Designing a minibinder against an MmpS family membrane protein

How does a helix sit against a surface that mixes greasy side chains with charges of both signs? It has to cover the nonpolar patches without leaving polar groups stripped of water and short of partners. That is the problem at this site, made of strands and loops, on an MmpS family membrane protein from Pseudonocardiaceae.

Target sequence: MIKKTLSATVAVAAVAGLAACSNPTGKSWAITYEVTADSTASVTEISYGQSPDRYQDKVSQHKMDGPLGLPWKQDVIVSAGKDASVTATPSGAVTLSCRILLDKTKELAKASSPAPGKPVTCKHTTDS

Starting binder, 82 residues: SYFLRRQLQELQRDLRDTRFQMRLEMEEMQELQRQFERSQGQNGKERQEIMRKMQETQQKIQRVQQHEQFTKFMIRIVKALL

Computed backbone of the complex, before any changes:
Amino acid sequence: MIKKTLSATVAVAAVAGLAACSNPTGKSWAITYEVTADSTASVTEISYGQSPDRYQDKVSQHKMDGPLGLPWKQDVIVSAGKDASVTATPSGAVTLSCRILLDKTKELAKASSPAPGKPVTCKHTTDS
Amino acid sequence: SYFLRRQLQELQRDLRDTRFQMRLEMEEMQELQRQFERSQGQNGKERQEIMRKMQETQQKIQRVQQHEQFTKFMIRIVKALL
């Protein structure tokens, strides 16, 4: 068992309200979301996951209401082991594509809308 | 040592991620400062909400700065042990 995880051994991350930390090391990932379309388009809504506190193993969804222009990019931090995700809803009958990147270079996920006018979703569970 | 080299790689990645977060928080603070300047003469509820967000972002910046300094220190230690 790990009853010592809150001991002086973890003292490095122990100060600043760490009594309730579910991710005490603050290990997290630099994530980039991208949304594009097959033609000139906009979206009515984008929702994406981010970790507002890297010392919690938690992801919150941030919702942006449109109209938002494409291509669209967003950099976030995601706590280790939690899901990175993005969903975008097109304004018209266009096919959307999304990607999730690690360190701005490694593609963790990609997807396209199942049909023109339908939302696109990318999701990837990050490494612990 | 395999163990120490692996720990160094993890610390170096964590330092990069911490600096990435610092850029995000500083960009957020700059945007909040612009919003606060634009809100002069507007209702007090809007200004109070902007101020609350600025306080939260400032606290995040302080925590990220502390994390950065600690990680830099740990990198120096691990390199000295190699």

All structures and binding outcomes here are computed, and none is measured in a laboratory. Each step makes one replacement in the working design, the best binder so far, and is judged against it.

Step 1. Q: What is the expected binding outcome of Gln12→Glu? A: Probably improved binding. Position 12, on the binder's first helix, has no lasting contact with the target as either glutamine or glutamate. The replacement adds a negative charge, but the contacts do not explain the gain. Glu12 enters the working design.

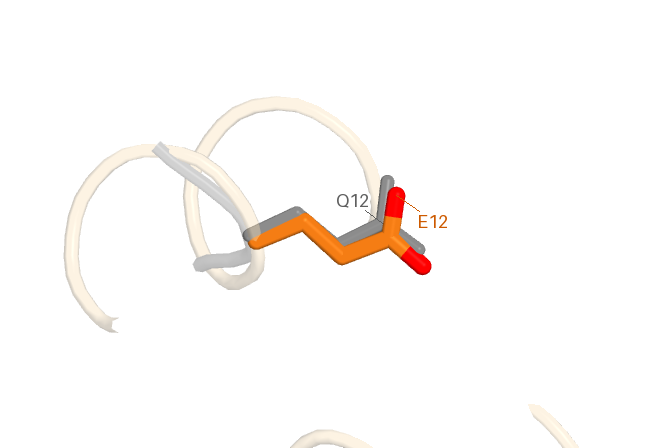
Gln12→Glu, with no target residue near enough to draw; close-ups show the old side chain in gray, the new one in orange and target residues in blue. Dashes in these pictures mark polar contacts in a single prediction; the text goes by what most predictions agree on, which may be fewer bonds.

Step 2. Q: Does Gln21→Glu weaken or strengthen binding to the target? A: It weakens predicted binding. On the first helix, Gln21 hydrogen-bonds to target Arg54 and rests against target Ile77. Glutamate touches both and forms a salt bridge with the arginine, but that may not repay the cost of drawing a charge out of water beside isoleucine. Gln21 stays.

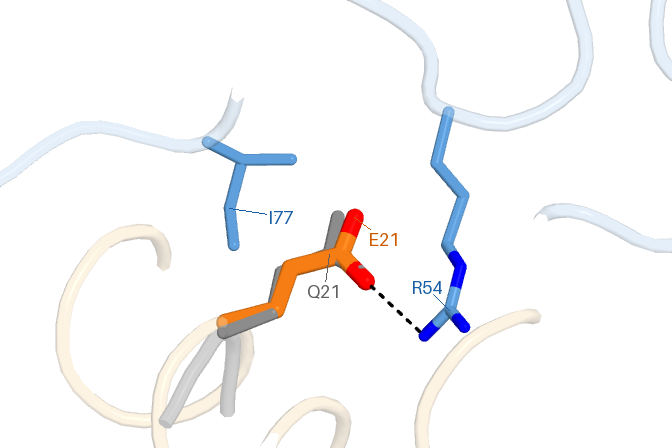
Gln21→Glu with target Arg54 and Ile77.

Step 3. Q: Suppose Leu24→Ile is introduced into the binder. What happens to its binding? A: It likely improves. Either side chain reaches from the first helix to Asp75 and Val76 on a target strand, and binder Phe20 now also meets target Lys104. Isoleucine branches closer to the backbone, which may let the helix settle more snugly. Ile24 is carried forward.

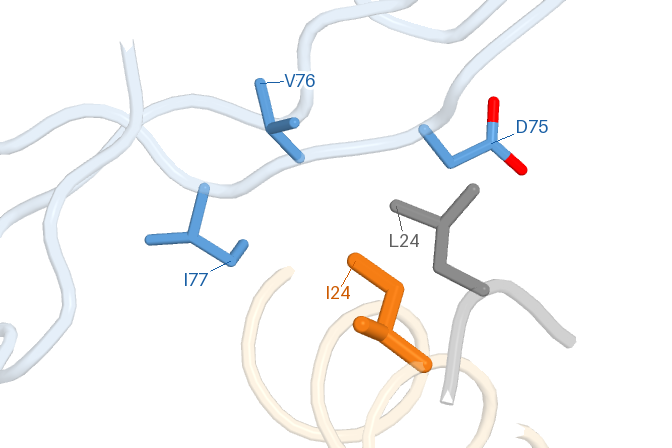
Leu24→Ile with target Asp75, Val76 and Ile77.

Step 4. Q: Hypothetically, does Arg13→Leu make this binder worse at binding the target or better? A: Far worse, by prediction. Arg13, on the first helix, lies against target Trp29, an arrangement in which a positive charge can attract an aromatic ring. Leucine offers only a shorter hydrocarbon. The variant cannot be placed reliably on the target, so its contacts are unknown. Arg13 stays.

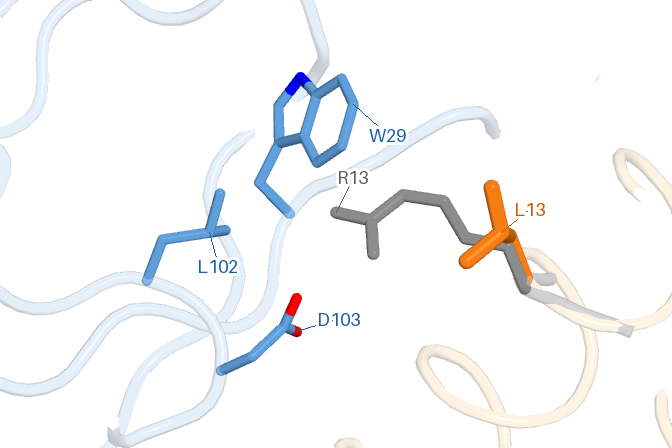
Arg13→Leu laid onto the earlier design's pose, with target Trp29, Leu102 and Asp103.

Step 5. Q: What consequence does Asp17→Lys have for target engagement? A: Probably much weaker engagement. Asp17, on the first helix, sits near target Asp103, so reversing its charge might seem to turn repulsion into attraction. Yet no dependable bound structure emerges with lysine. Its long side chain may not fit here, whatever its charge. The replacement is dropped.

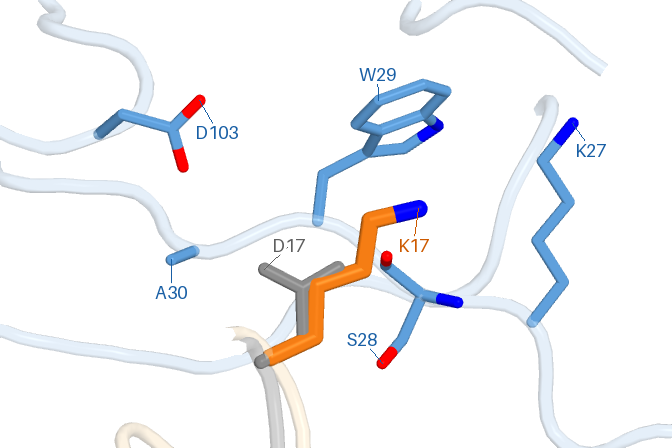
Asp17→Lys laid onto the earlier design's pose, with target Lys27, Ser28, Trp29, Ala30 and Asp103.

Step 6. Q: Lys60→Phe impairs recognition of the target. True? A: True, predicted recognition is badly impaired. Lys60, on the second helix, hydrogen-bonds to the backbone of Pro52 in a target loop. A phenyl ring cannot donate that bond, which may contribute, though the variant's position on the target is uncertain. Lys60 stays.

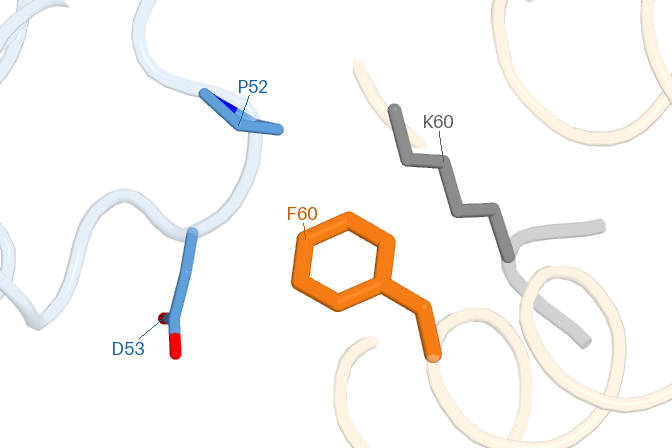
Lys60→Phe with target Pro52 and Asp53.

Step 7. Q: What binding outcome is expected from Arg13→Ser? A: Probably greatly diminished binding. Serine is polar but small and uncharged, and it presumably cannot cover target Trp29 as arginine does. The modelled complex is too uncertain to confirm this. The working design keeps Arg13.

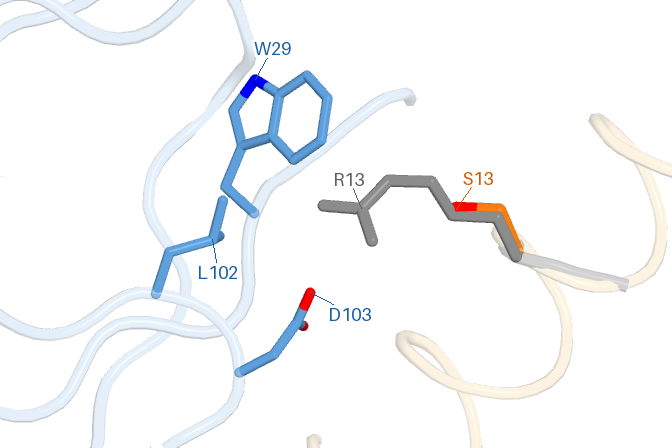
Arg13→Ser laid onto the earlier design's pose, with target Trp29, Leu102 and Asp103.

Step 8. Q: Does Gln21→Asp strengthen binding or weaken it? A: It sharply weakens computed binding. Glutamine's neutral amide suits a spot between target Arg54 and Ile77, whereas aspartate yields no trustworthy placement. It may pay the same price for its charge as glutamate, with less reach toward the arginine. Gln21 remains.

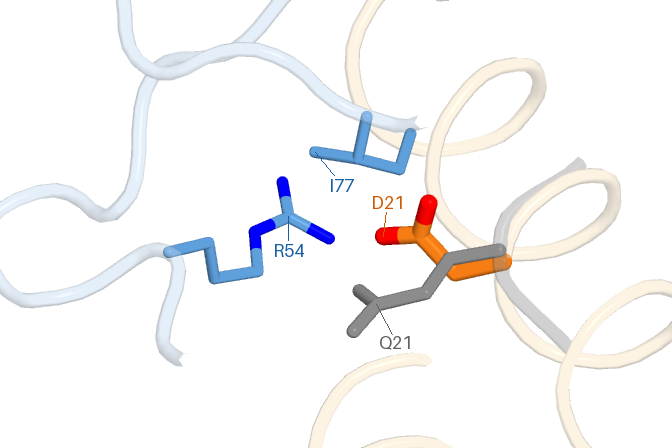
Gln21→Asp laid onto the earlier design's pose, with target Arg54 and Ile77.

Step 9. Q: Suppose the binder carries Asp17→Gln. What happens to its binding? A: It probably weakens a great deal. Glutamine removes the negative charge near target Asp103 and leans on target Ser28 and Trp29, but binder Lys60 loses its hydrogen bond to the target's Pro52 backbone. Making room for a longer side chain may disturb the interface elsewhere. The working design is unchanged.

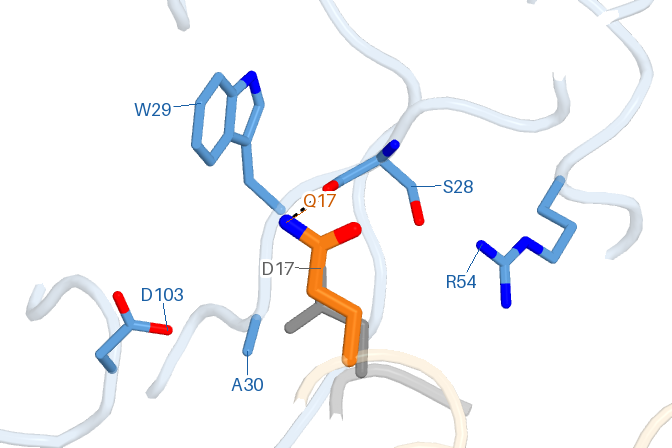
Asp17→Gln with target Ser28, Trp29, Ala30, Arg54 and Asp103.

Step 10. Q: Would Ile24→Glu make this a worse binder or a better one? A: Much worse, in the prediction. Ile24 presents hydrocarbon to target Asp75 and Val76. The variant has no reliable bound arrangement, but repulsion from Asp75 and poorer nonpolar packing are both plausible causes. Ile24 stays.

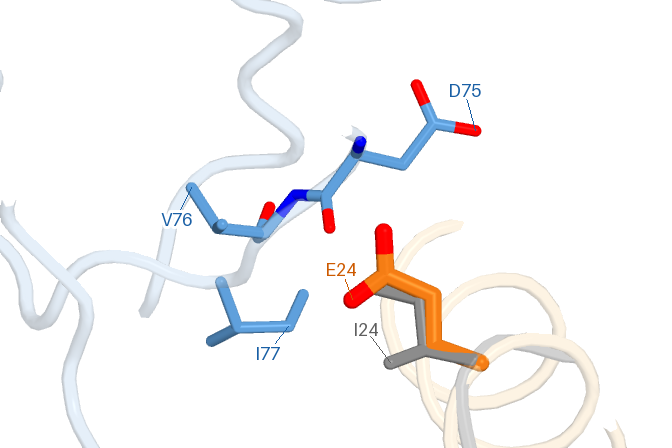
Ile24→Glu laid onto the earlier design's pose, with target Asp75, Val76 and Ile77.

Step 11. Q: Can you predict the consequence of Lys60→Glu for target engagement? A: Probably far weaker engagement. The backbone carbonyl of target Pro52 accepts a hydrogen bond from lysine, and charged glutamate has none to donate. Where this variant sits is unclear, but it shares that shortcoming with phenylalanine, which suggests that a donor or a positive charge matters. Lys60 is retained.

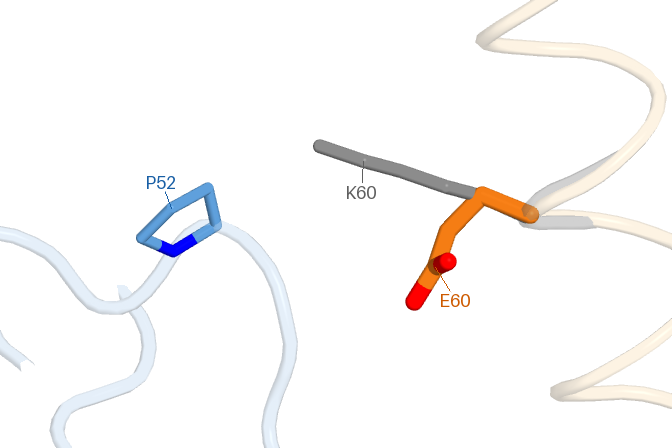
Lys60→Glu laid onto the earlier design's pose, with target Pro52.

Step 12. Q: Arg13→Gln impairs recognition of the target. Is that true? A: True, recognition is expected to suffer severely. Glutamine keeps some of arginine's length and hydrogen-bonding ability, yet it gives no convincing complex. Like leucine and serine, it lacks the flat, positive guanidinium group, which may be what counts beside target Trp29. Arg13 remains.

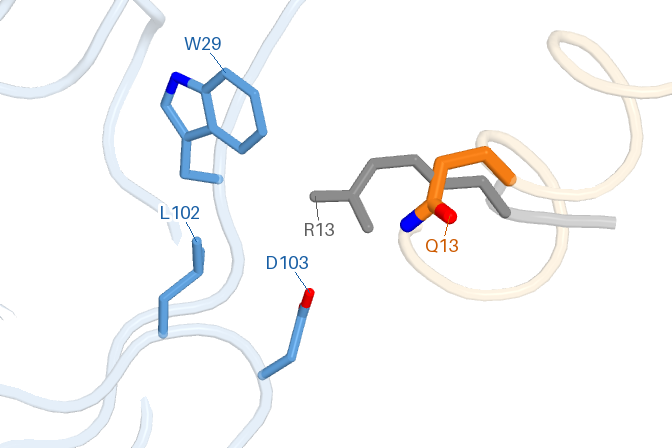
Arg13→Gln with target Trp29, Leu102 and Asp103.

Step 13. Q: What is the expected binding outcome of Asp17→Thr? A: Probably greatly improved binding. Threonine removes the like charge near target Asp103 and nestles against target Trp29. Lysine and glutamine also remove that charge, and glutamine also touches the tryptophan, so the difference plausibly lies in threonine's compact, branched shape. Thr17 joins the working design.

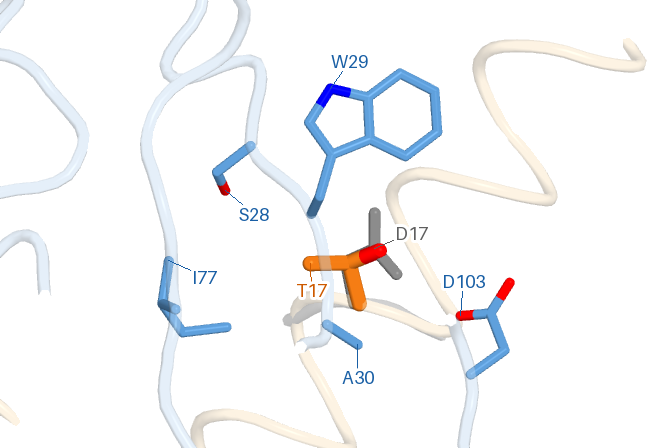
Asp17→Thr with target Ser28, Trp29, Ala30, Ile77 and Asp103.

Step 14. Q: Does Gln21→Asn weaken or strengthen binding to the target? A: Neither; predicted binding is about steady. Although shorter, asparagine keeps both the hydrogen bond to target Arg54 and the contact with target Ile77. Set beside the two acids, this suggests that a neutral amide matters more than exact length. With no clear gain, Gln21 stays.

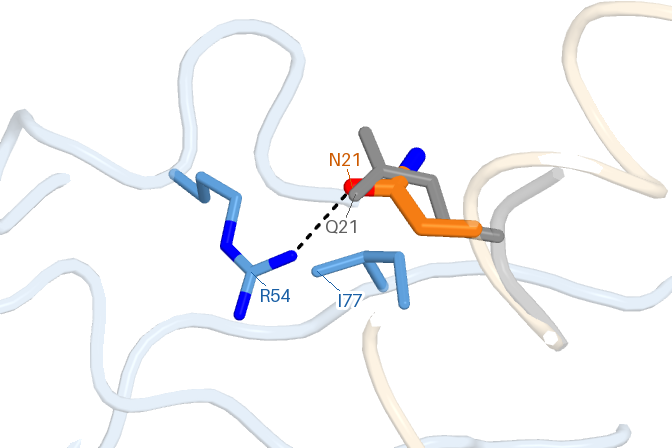
Gln21→Asn with target Arg54 and Ile77.

Step 15. Q: Suppose Ile24→Arg is introduced. What happens to binding? A: It probably weakens sharply. Arginine touches target Asp75 without forming a salt bridge and gives up target Val76. The binder shifts, its Glu27 comes near the like charge of target Asp75, and its Arg13 loses a hydrogen bond that the working design makes to the backbone of target Ser28. Arginine seems too long for this spot, and Ile24 is kept.

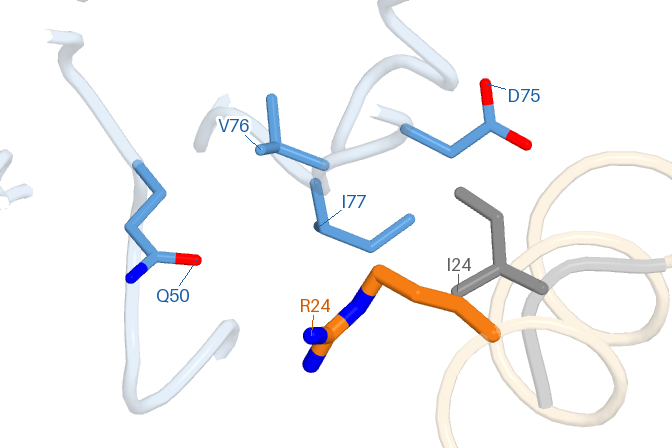
Ile24→Arg with target Gln50, Asp75, Val76 and Ile77.

Step 16. Q: Hypothetically, is binding worse or better with Ile24→Ser? A: Far worse, as computed. Serine only grazes target Asp75 and no longer reaches target Val76, while binder Glu27 again approaches that aspartate. A small polar group apparently cannot supply the packing that isoleucine does. Ile24 stays.

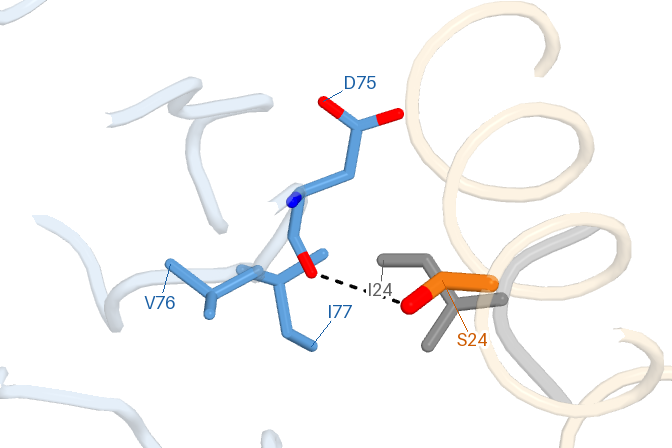
Ile24→Ser with target Asp75, Val76 and Ile77.

The best design overall comes from step 13 and carries Gln12→Glu, Leu24→Ile and Asp17→Thr. It is predicted to bind far better than the starting binder, and its interface is modelled with confidence.

Final sequence: SYFLRRQLQELERDLRTTRFQMRIEMEEMQELQRQFERSQGQNGKERQEIMRKMQETQQKIQRVQQHEQFTKFMIRIVKALL

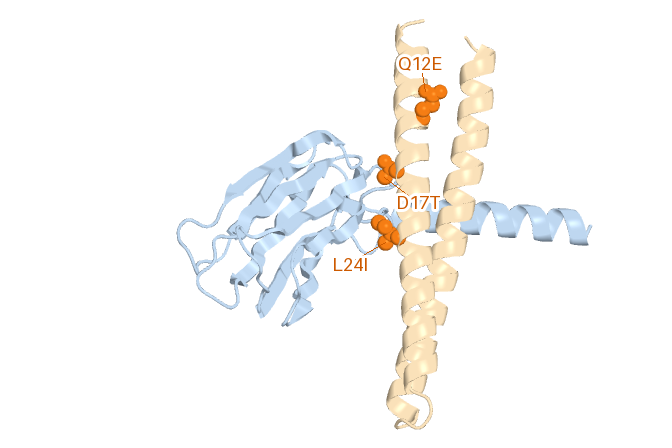
The whole final complex, with the target in pale blue, the binder in pale orange and the side chains that differ from the start as orange spheres.

What does this target want from a binder? Along the first helix, the predictions favor arginine at 13 and a compact, neutral threonine at 17, both against target Trp29. They favor a neutral amide at 21, between target Arg54 and Ile77, and a branched hydrocarbon at 24, preferably isoleucine, against target Asp75 and Val76. On the second helix they favor lysine at 60, donating a hydrogen bond to the target backbone. Binder Glu12 helps for reasons the contacts do not show.

Other binder residues contribute contacts but are untested: Asp14 and Thr18 engage target Arg54, Phe20 covers target Ala30, Asp75, Ile77 and Lys104, and His67 meets target Arg54 and Tyr55. The predictions argue against giving up Arg13 or Lys60, against long side chains at 17, against acids at 21, and against polar or charged residues at 24. An opposite charge nearby on the target is not reason enough to add a charge, since Lys17, Glu21 and Arg24 each offer the binder such a pairing and each lowers predicted binding.